# Side chains at the interface of a minibinder and riboflavin kinase

The target is riboflavin kinase from the Patescibacteria group.

Target sequence: MKNKRDFWYQDKIVHGGGGGRTIGFPTINLNQKPFINHLKEGVYSAKVKYLSKVYLGTLYFGPRLINKETKPILEIHILDFDKDIYGETVEFKIGQYIREVKKFESLESLKRQIKKDVEKIRSL

Starting binder sequence: EPPGMLKYSPAERALARRMIRAARKEMADNPDPDDQKILQELIDAIQKGEPFWLVRFMAIFLFDPEFL

Here is the predicted structure of the unmutated complex.
């Protein structure tokens, strides 16, 4: 259990179905399969290693807000990062649990919460 | 194009247009007024030129980004 926090996961940044190319910055979409039934849904701090540099990230594991039957997504917003890494391999590490998944009645409340999450993560 | 979107790079503007198109398509198919409000608010934020990382990150909570 403790060792999961020190474990670096490796993932290639790819797309699933639908076929459209997404510019992969500063948010990367990751393989959620290893985390289903093993990771509590919510927002976590994260670290992303790319080309031997380590970046802070905001990790989200949970459902989309509008499509309630969507399986959980795993995505990381990488802080201070402006490179398109579609098709490349990264390592990431899951850090501190920040908060649970919330429902939002407006985009403004979602925006405020995202800013608070980033602020919290930068302070850790 | 809306003047706020001139704040975005050409690559960002291309994705922003796709996000707006996806939001409008979802609004046409989804009669829930709360969802319609949130989707219209996303369109407005993009057209005002809100920071691109923020609108992109908010979009992951609303759409599957693999289809943008």
């Amino acid at each position: 259990m403790k060792n999961k926090r020190d474990f670096w996961y490796q993932d290639k940044i790819v797309h699933g179905g639908g076929g459209g190319r997404t510019i992969g910055f500063p948010t990367i979409n990751l393989n959620q399969k290893p985390f289903i039934n093993h990771l509590k849904e919510g927002v976590y701090s994260a670290k992303v290693k790319y080309l031997s540099k380590v970046y802070l990230g905001t990790l989200y594991f949970g459902p989309r807000l509008i499509n309630k039957e969507t399986k959980p997504i795993l995505e990381i917003h990488i802080l201070d990062f402006d490179k398109d890494i579609y098709g490349e391999t990264v390592e990431f590490k899951i850090g501190q649990y920040i908060r649970e998944v919330k429902k939002f009645e407006s985009l403004e409340s979602l925006k405020r919460q995202i800013k608070k999450d980033v602020e919290k993560i930068r302070s850790l | 194009e809306p003047p706020g979107m001139l704040k975005y790079s050409p690559a960002e503007r291309a994705l922003a247009r796709r996000m707006i198109r996806a939001a409008r398509k979802e609004m046409a198919d989804n009669p829930d007024p709360d969802d319609q409000k949130i989707l219209q608010e996303l369109i407005d934020a993009i057209q005002k030129g809100e920071p691109f990382w923020l609108v992109r990150f908010m979009a992951i909570f609303l759409f599957d980004p693999e289809f943008l």

All structures and outcomes described here are computed predictions, and none has been measured in an experiment.

## Binder helix 4 and the loop that follows

Trial 1 swaps F63I in the loop after helix 4, and predicted affinity rises sharply. The backbone of F63 hydrogen-bonds to target R64, whereas I63 only grazes that residue. Elsewhere, binder I38, R56 and L62 gain packing against target L107, P26 and L110, respectively, so the smaller side chain may help indirectly by letting the helices settle. This variant becomes the parent, the running best on which the next swap is made.

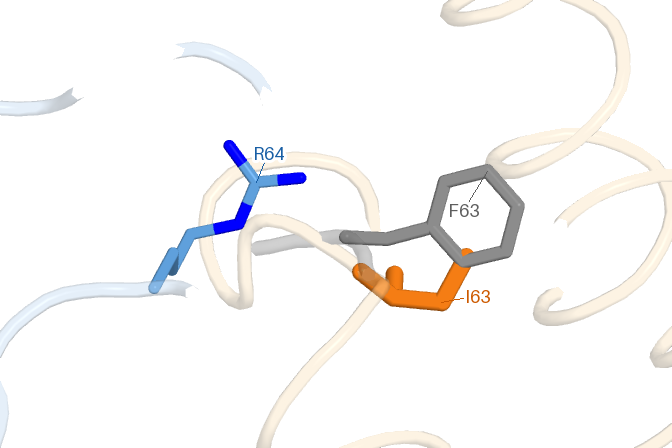
F63I beside target R64, with the old side chain in gray, the new one in orange and target residues in blue. In every panel, a dashed line is a polar contact in that particular model; the text follows the consensus of the predictions, so the two can differ.

Trial 2, F57N in helix 4, leaves predicted affinity about the same. The phenylalanine rests against target T58, H77 and I114. Asparagine loses T58 but keeps the others and adds a hydrogen bond to H77, which may compensate for its smaller nonpolar surface. The parent keeps F57.

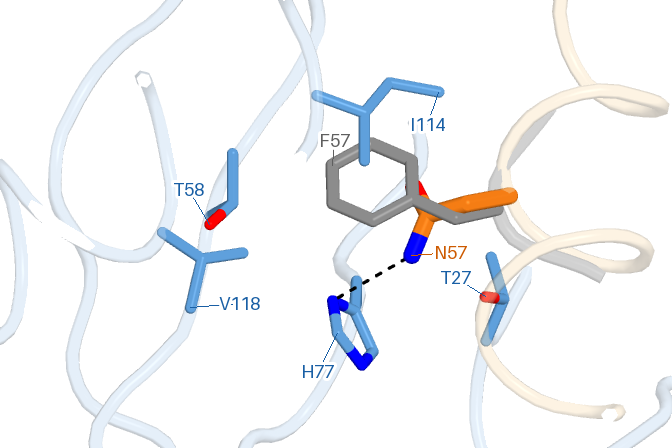
F57N with target T58, H77 and I114.

Trial 3 makes L62R at the end of helix 4, and the predicted loss is large. Leucine lies against the nonpolar side chains of target I66 and L110. The arginine variant cannot be placed reliably on the target, so there are no new contacts to interpret. A long, charged side chain plausibly suits this greasy spot poorly, and L62 stays.

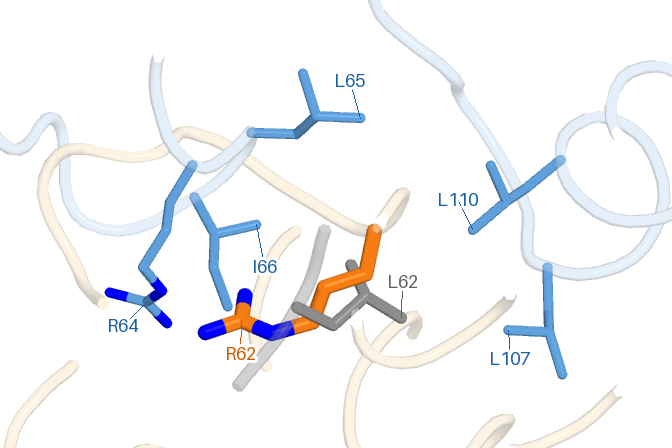
L62R overlaid on the parent's pose, near target L65, I66, L107 and L110.

Trial 4, M58R in helix 4, is computed to be strongly unfavorable. Methionine nestles among target L107, L110, K111 and I114. Arginine reaches the same residues and even hydrogen-bonds to the L107 backbone, although binder L62 loses target L110. The likely cost is a positive charge amid nonpolar groups and beside a lysine, which the hydrogen bond may not repay. M58 is retained.

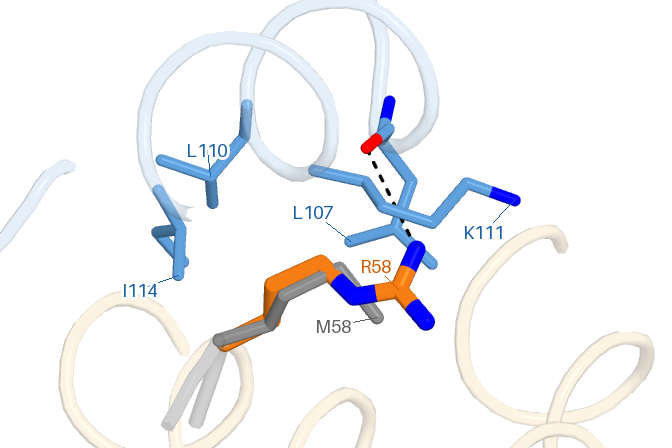
M58R among target L107, L110, K111 and I114.

## Binder helix 3 beside target S106 and L107

In trial 5, the swap is E41L in helix 3, and predicted affinity falls steeply. Glutamate touches target L107 and hydrogen-bonds to its backbone. Leucine cannot make that bond and meets target S106 instead. The binder shifts, gaining polar contacts with target N67 and K68 while its I38 and L39 lose packing. Backbone NH groups at the start of a helix are good partners for a carboxylate, so E41, which stays, probably anchors the pose.

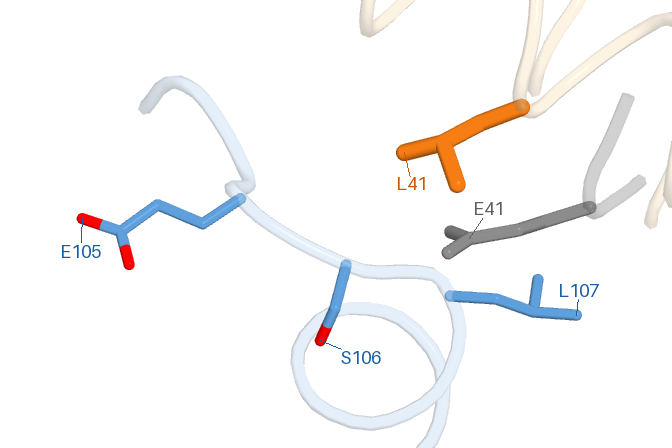
E41L beside target E105, S106 and L107.

Trial 6 tries E41H, which is expected to hurt, though less than leucine. Histidine keeps the contact with target L107 but lacks the backbone hydrogen bond, and binder L42 slips off L107. Both replacements lose the same bond, supporting the inference that packing alone is insufficient here. The parent keeps glutamate.

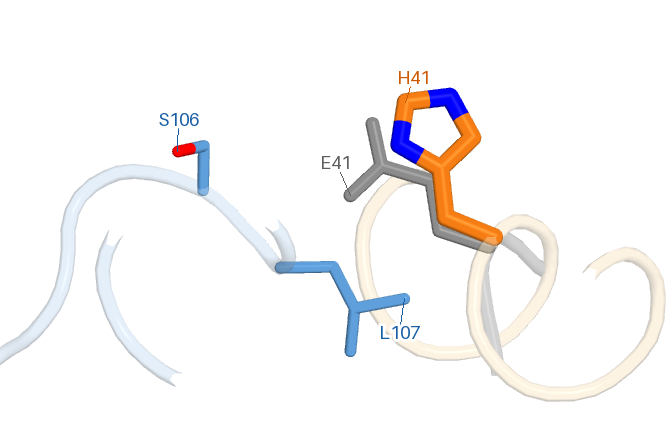
E41H next to target S106 and L107.

Trial 7 shortens a helix 3 side chain with I38V, and predicted affinity is much lower. Valine touches target S106 and L107 just as isoleucine does. Elsewhere, binder D35 gains a salt bridge to target K103, and binder R56 leaves target P26. Valine may fill the space less snugly, but the contacts do not explain so large a loss. I38 remains.

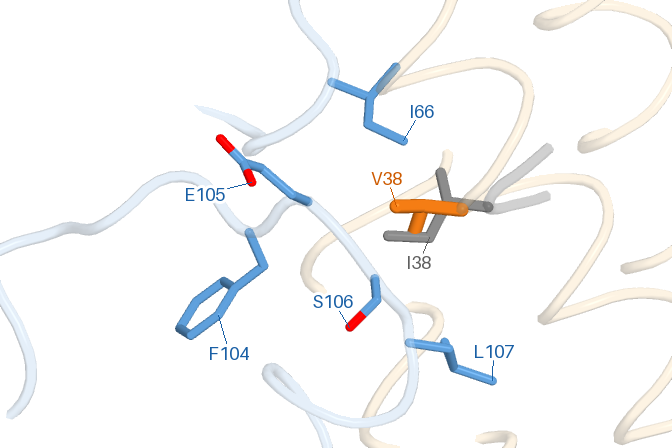
I38V with target I66 and residues F104 to L107.

## Nonpolar contacts along helices 3 and 4

Trial 8, F61L in helix 4, brings a predicted gain. Phenylalanine contacts target Y60, L65, L110 and I114, with a backbone-to-backbone hydrogen bond to L65. Leucine preserves that bond and the packing on Y60 and L65, but no longer reaches L110 or I114. Binder W53 now meets target I114, suggesting that less bulk lets neighboring groups fit better. The parent now carries F63I and F61L.

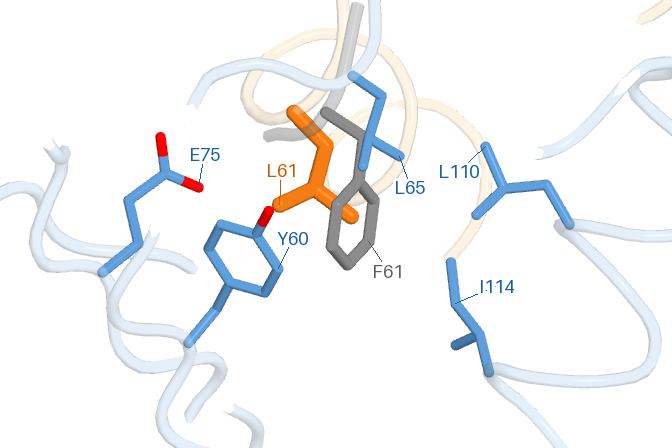
F61L among target Y60, L65, L110 and I114.

Trial 9 puts I38Y into helix 3 and is expected to hurt badly. Tyrosine keeps target S106 but trades L107 for F104, where it packs and hydrogen-bonds to the backbone. Binder L42 also loses target L107, and binder F57 loses target T58. With both a smaller and a larger residue faring poorly, this position seems to need the shape of isoleucine, which is kept.

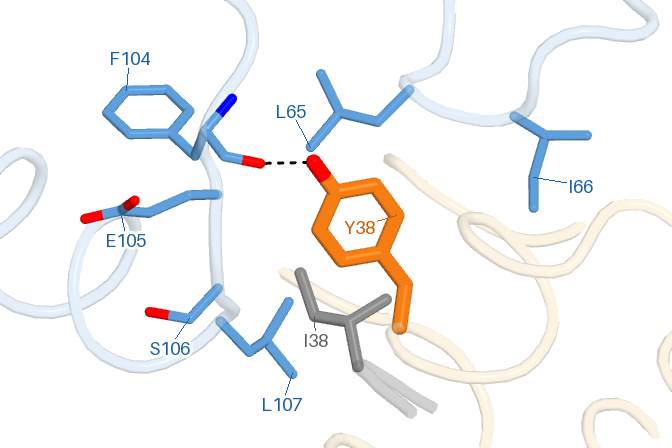
I38Y near target F104, S106 and L107.

With trial 10, I60M in helix 4, predicted affinity is higher. Both side chains lie on T27 and E75 in the target's strands, but the M60 backbone also hydrogen-bonds to target R64. Farther away, binder L15 and R56 engage target I23, and binder F52 meets target P26. Flexible, unbranched methionine may let the helix sit more comfortably. I60M joins the parent.

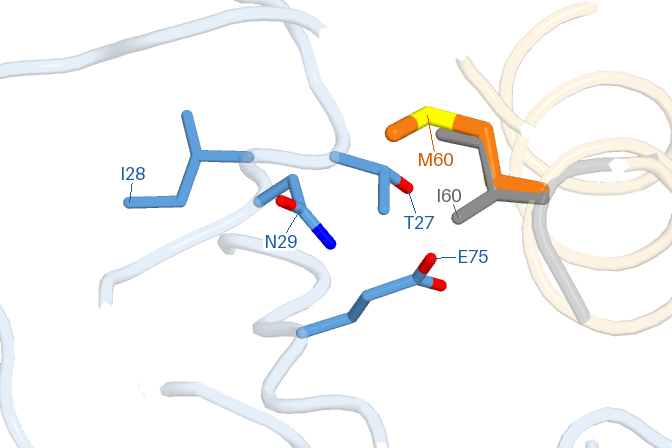
I60M against target T27, I28, N29 and E75.

Trial 11 follows with M60Y, and predicted affinity falls. The binder's new tyrosine keeps target T27 and the backbone bond to R64 but loses E75. Binder F52 also leaves target P26, and binder R56 loses its bond to target I23, although other contacts appear. A rigid ring probably follows this surface less well than methionine, so M60 stays.

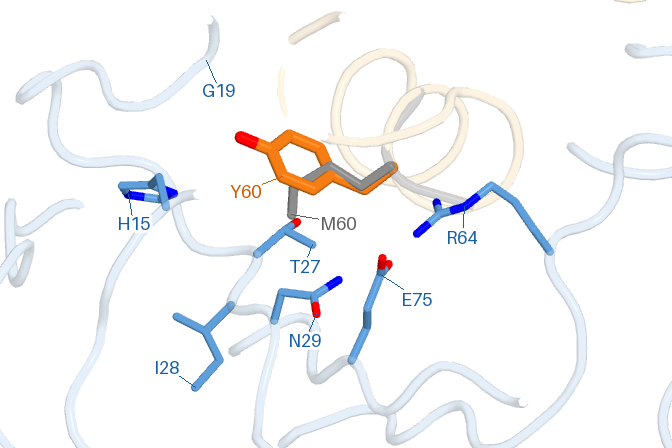
M60Y with target T27, N29, R64 and E75.

## The edges of the interface

Trial 12 makes D64Q in the binder's C-terminal loop, with little change in predicted affinity. Aspartate sits near target E69, another negative charge. Neutral glutamine removes that pairing and leans on target R64, while binder R56 loses target P26. The repulsion may be weak in a loop that water can reach. D64 stays in the parent.

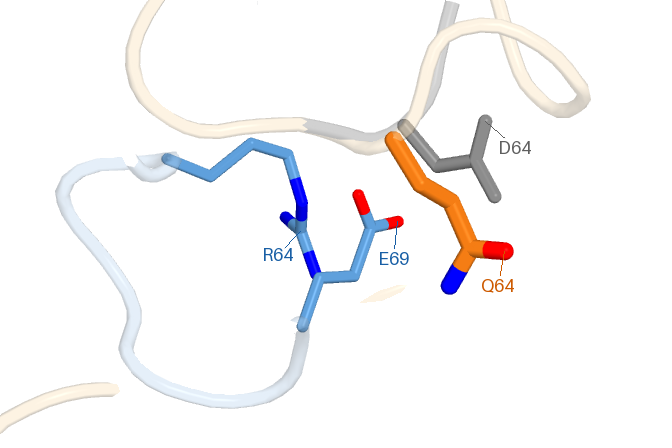
D64Q near target R64 and E69.

Trial 13, K37A in helix 3, is computed to be roughly neutral. Lysine only brushes target E105 and S106, and alanine has no lasting contact at all. The bond from binder R56 to the backbone of target I23 also disappears without evident cost. The lysine seems to contribute little despite the nearby glutamate, and the parent is unchanged.

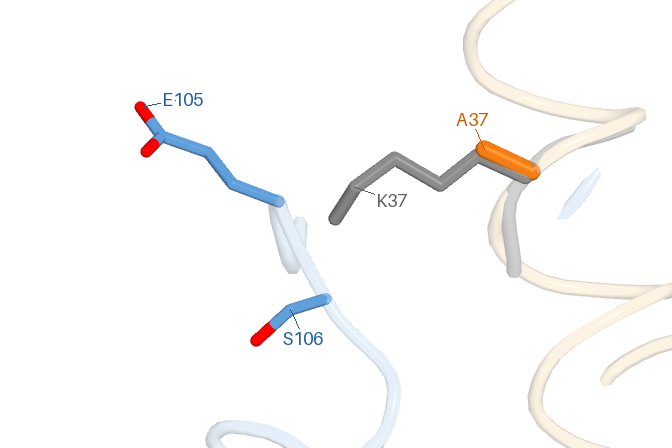
K37A beside target E105 and S106.

In trial 14, F52Y in helix 4 leaves predicted affinity essentially level. Either ring lies against target P26, a common pairing between aromatic residues and proline. The added hydroxyl finds no hydrogen-bond partner on the target, which may be why it matters so little. F52 is kept.

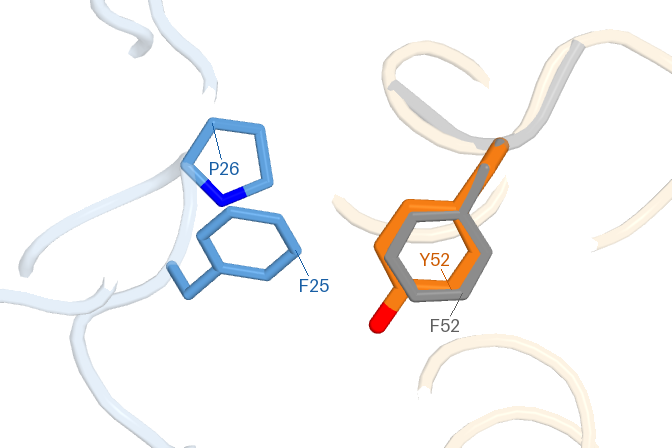
F52Y with target F25 and P26.

Trial 15, E66S in the C-terminal loop, is expected neither to help nor to hurt. Glutamate rests on target G17, whereas the shorter serine only skims G16 and G17. Binder contacts with target I23 and P26 thin out too, suggesting that neither they nor the glycine contact are decisive. The swap is not carried forward.

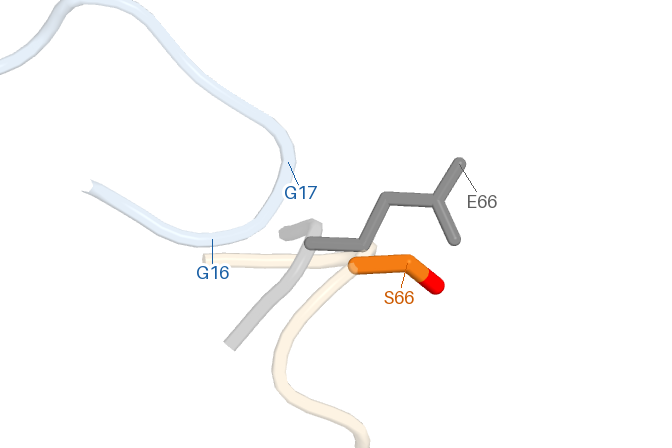
E66S near target G16 and G17.

## Around the target loop from L65 to N67

Trial 16 returns to helix 4 with L61Y, and the result is a predicted loss. Tyrosine keeps leucine's contacts with target Y60 and L65 and extends to L110 and I114, as phenylalanine does. Meanwhile, binder W53 loses target I114 and V118, and binder L54 also loses I114. Both rings fare worse than leucine, so their extra reach may come at their neighbors' expense. L61 stays.

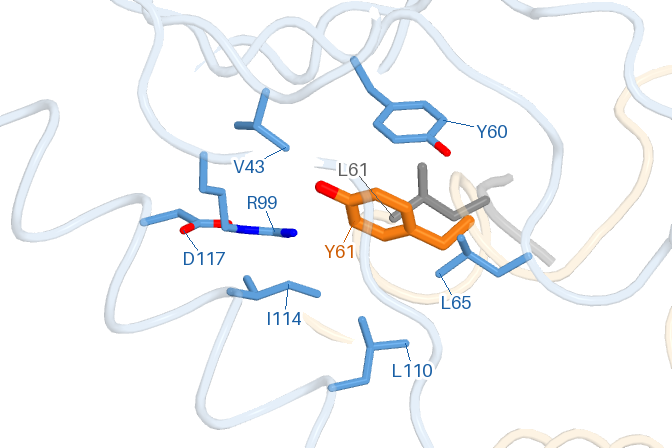
L61Y among target Y60, L65, L110 and I114.

Trial 17 lengthens a helix 3 side chain with D35E, and predicted affinity holds steady. Glutamate touches target I66 as aspartate does and adds a hydrogen bond to the backbone of target N67. Binder E26 also forms a salt bridge with target R64. These polar contacts may do little more than replace interactions with water, and the parent keeps D35.

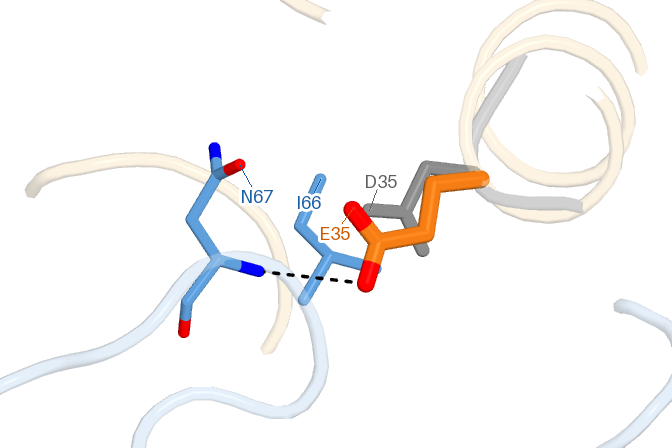
D35E beside target I66 and N67.

Trial 18 trims the same position with D35A, and predicted affinity hardly moves. Alanine still touches target I66, while binder E26 and the L62 backbone gain polar contacts with target R64. Since aspartate, glutamate and alanine fare alike, neither charge nor length appears important here. The parent is left as it is.

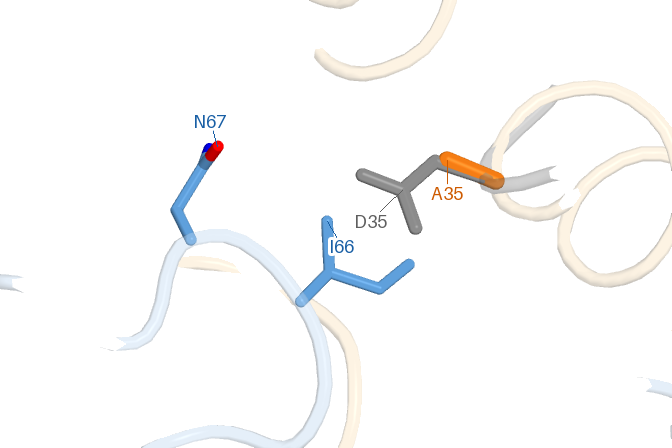
D35A beside target I66 and N67.

## The interface as a whole

The best design overall carries F63I, F61L and I60M, and its predicted affinity is much higher than that of the starting binder. Its interface is modelled with confidence.

Final binder sequence: EPPGMLKYSPAERALARRMIRAARKEMADNPDPDDQKILQELIDAIQKGEPFWLVRFMAMLLIDPEFL

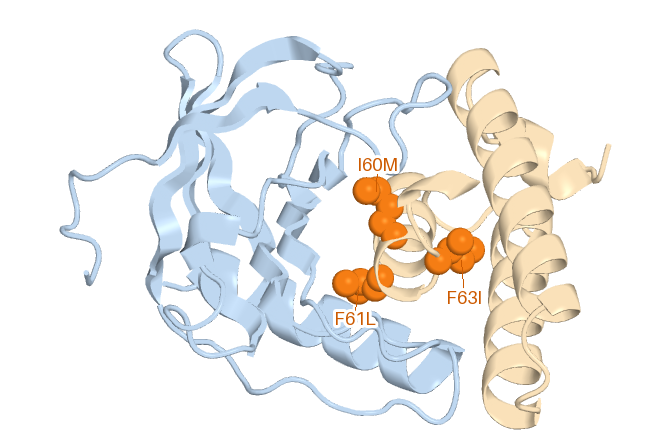
The whole final complex, with the target in pale blue, the binder in pale orange and the side chains that differ from the start as orange spheres.

The predictions favor a binder whose helix 4 presents a largely nonpolar face to target L65, L107, L110 and I114. Binder M58 and L62 appear central, and arginine at either position brings a large predicted loss. Position 61 does better with leucine than with phenylalanine or tyrosine, possibly because that leaves room for binder W53. Methionine is preferred to isoleucine or tyrosine at position 60, over target T27 and E75, and isoleucine is strongly preferred to phenylalanine at position 63. Position 57, beside target H77, accepts either phenylalanine or a hydrogen-bonding asparagine.

On helix 3, the predictions favor glutamate at position 41, bonded to the backbone of target L107, and isoleucine at position 38, fitted against target S106 and L107. Binder positions 35, 37, 52, 64 and 66 tolerate the swaps tried, without a clear predicted gain.

The changes to avoid, according to these predictions, are positive charge at binder positions 58 and 62, aromatic bulk at 38, 60, 61 and 63, a shorter side chain at 38, and loss of the hydrogen bond from 41. An added hydrogen bond or salt bridge does not by itself ensure higher predicted affinity, which here seems to depend more on side chains of suitable shape around a well-placed polar anchor.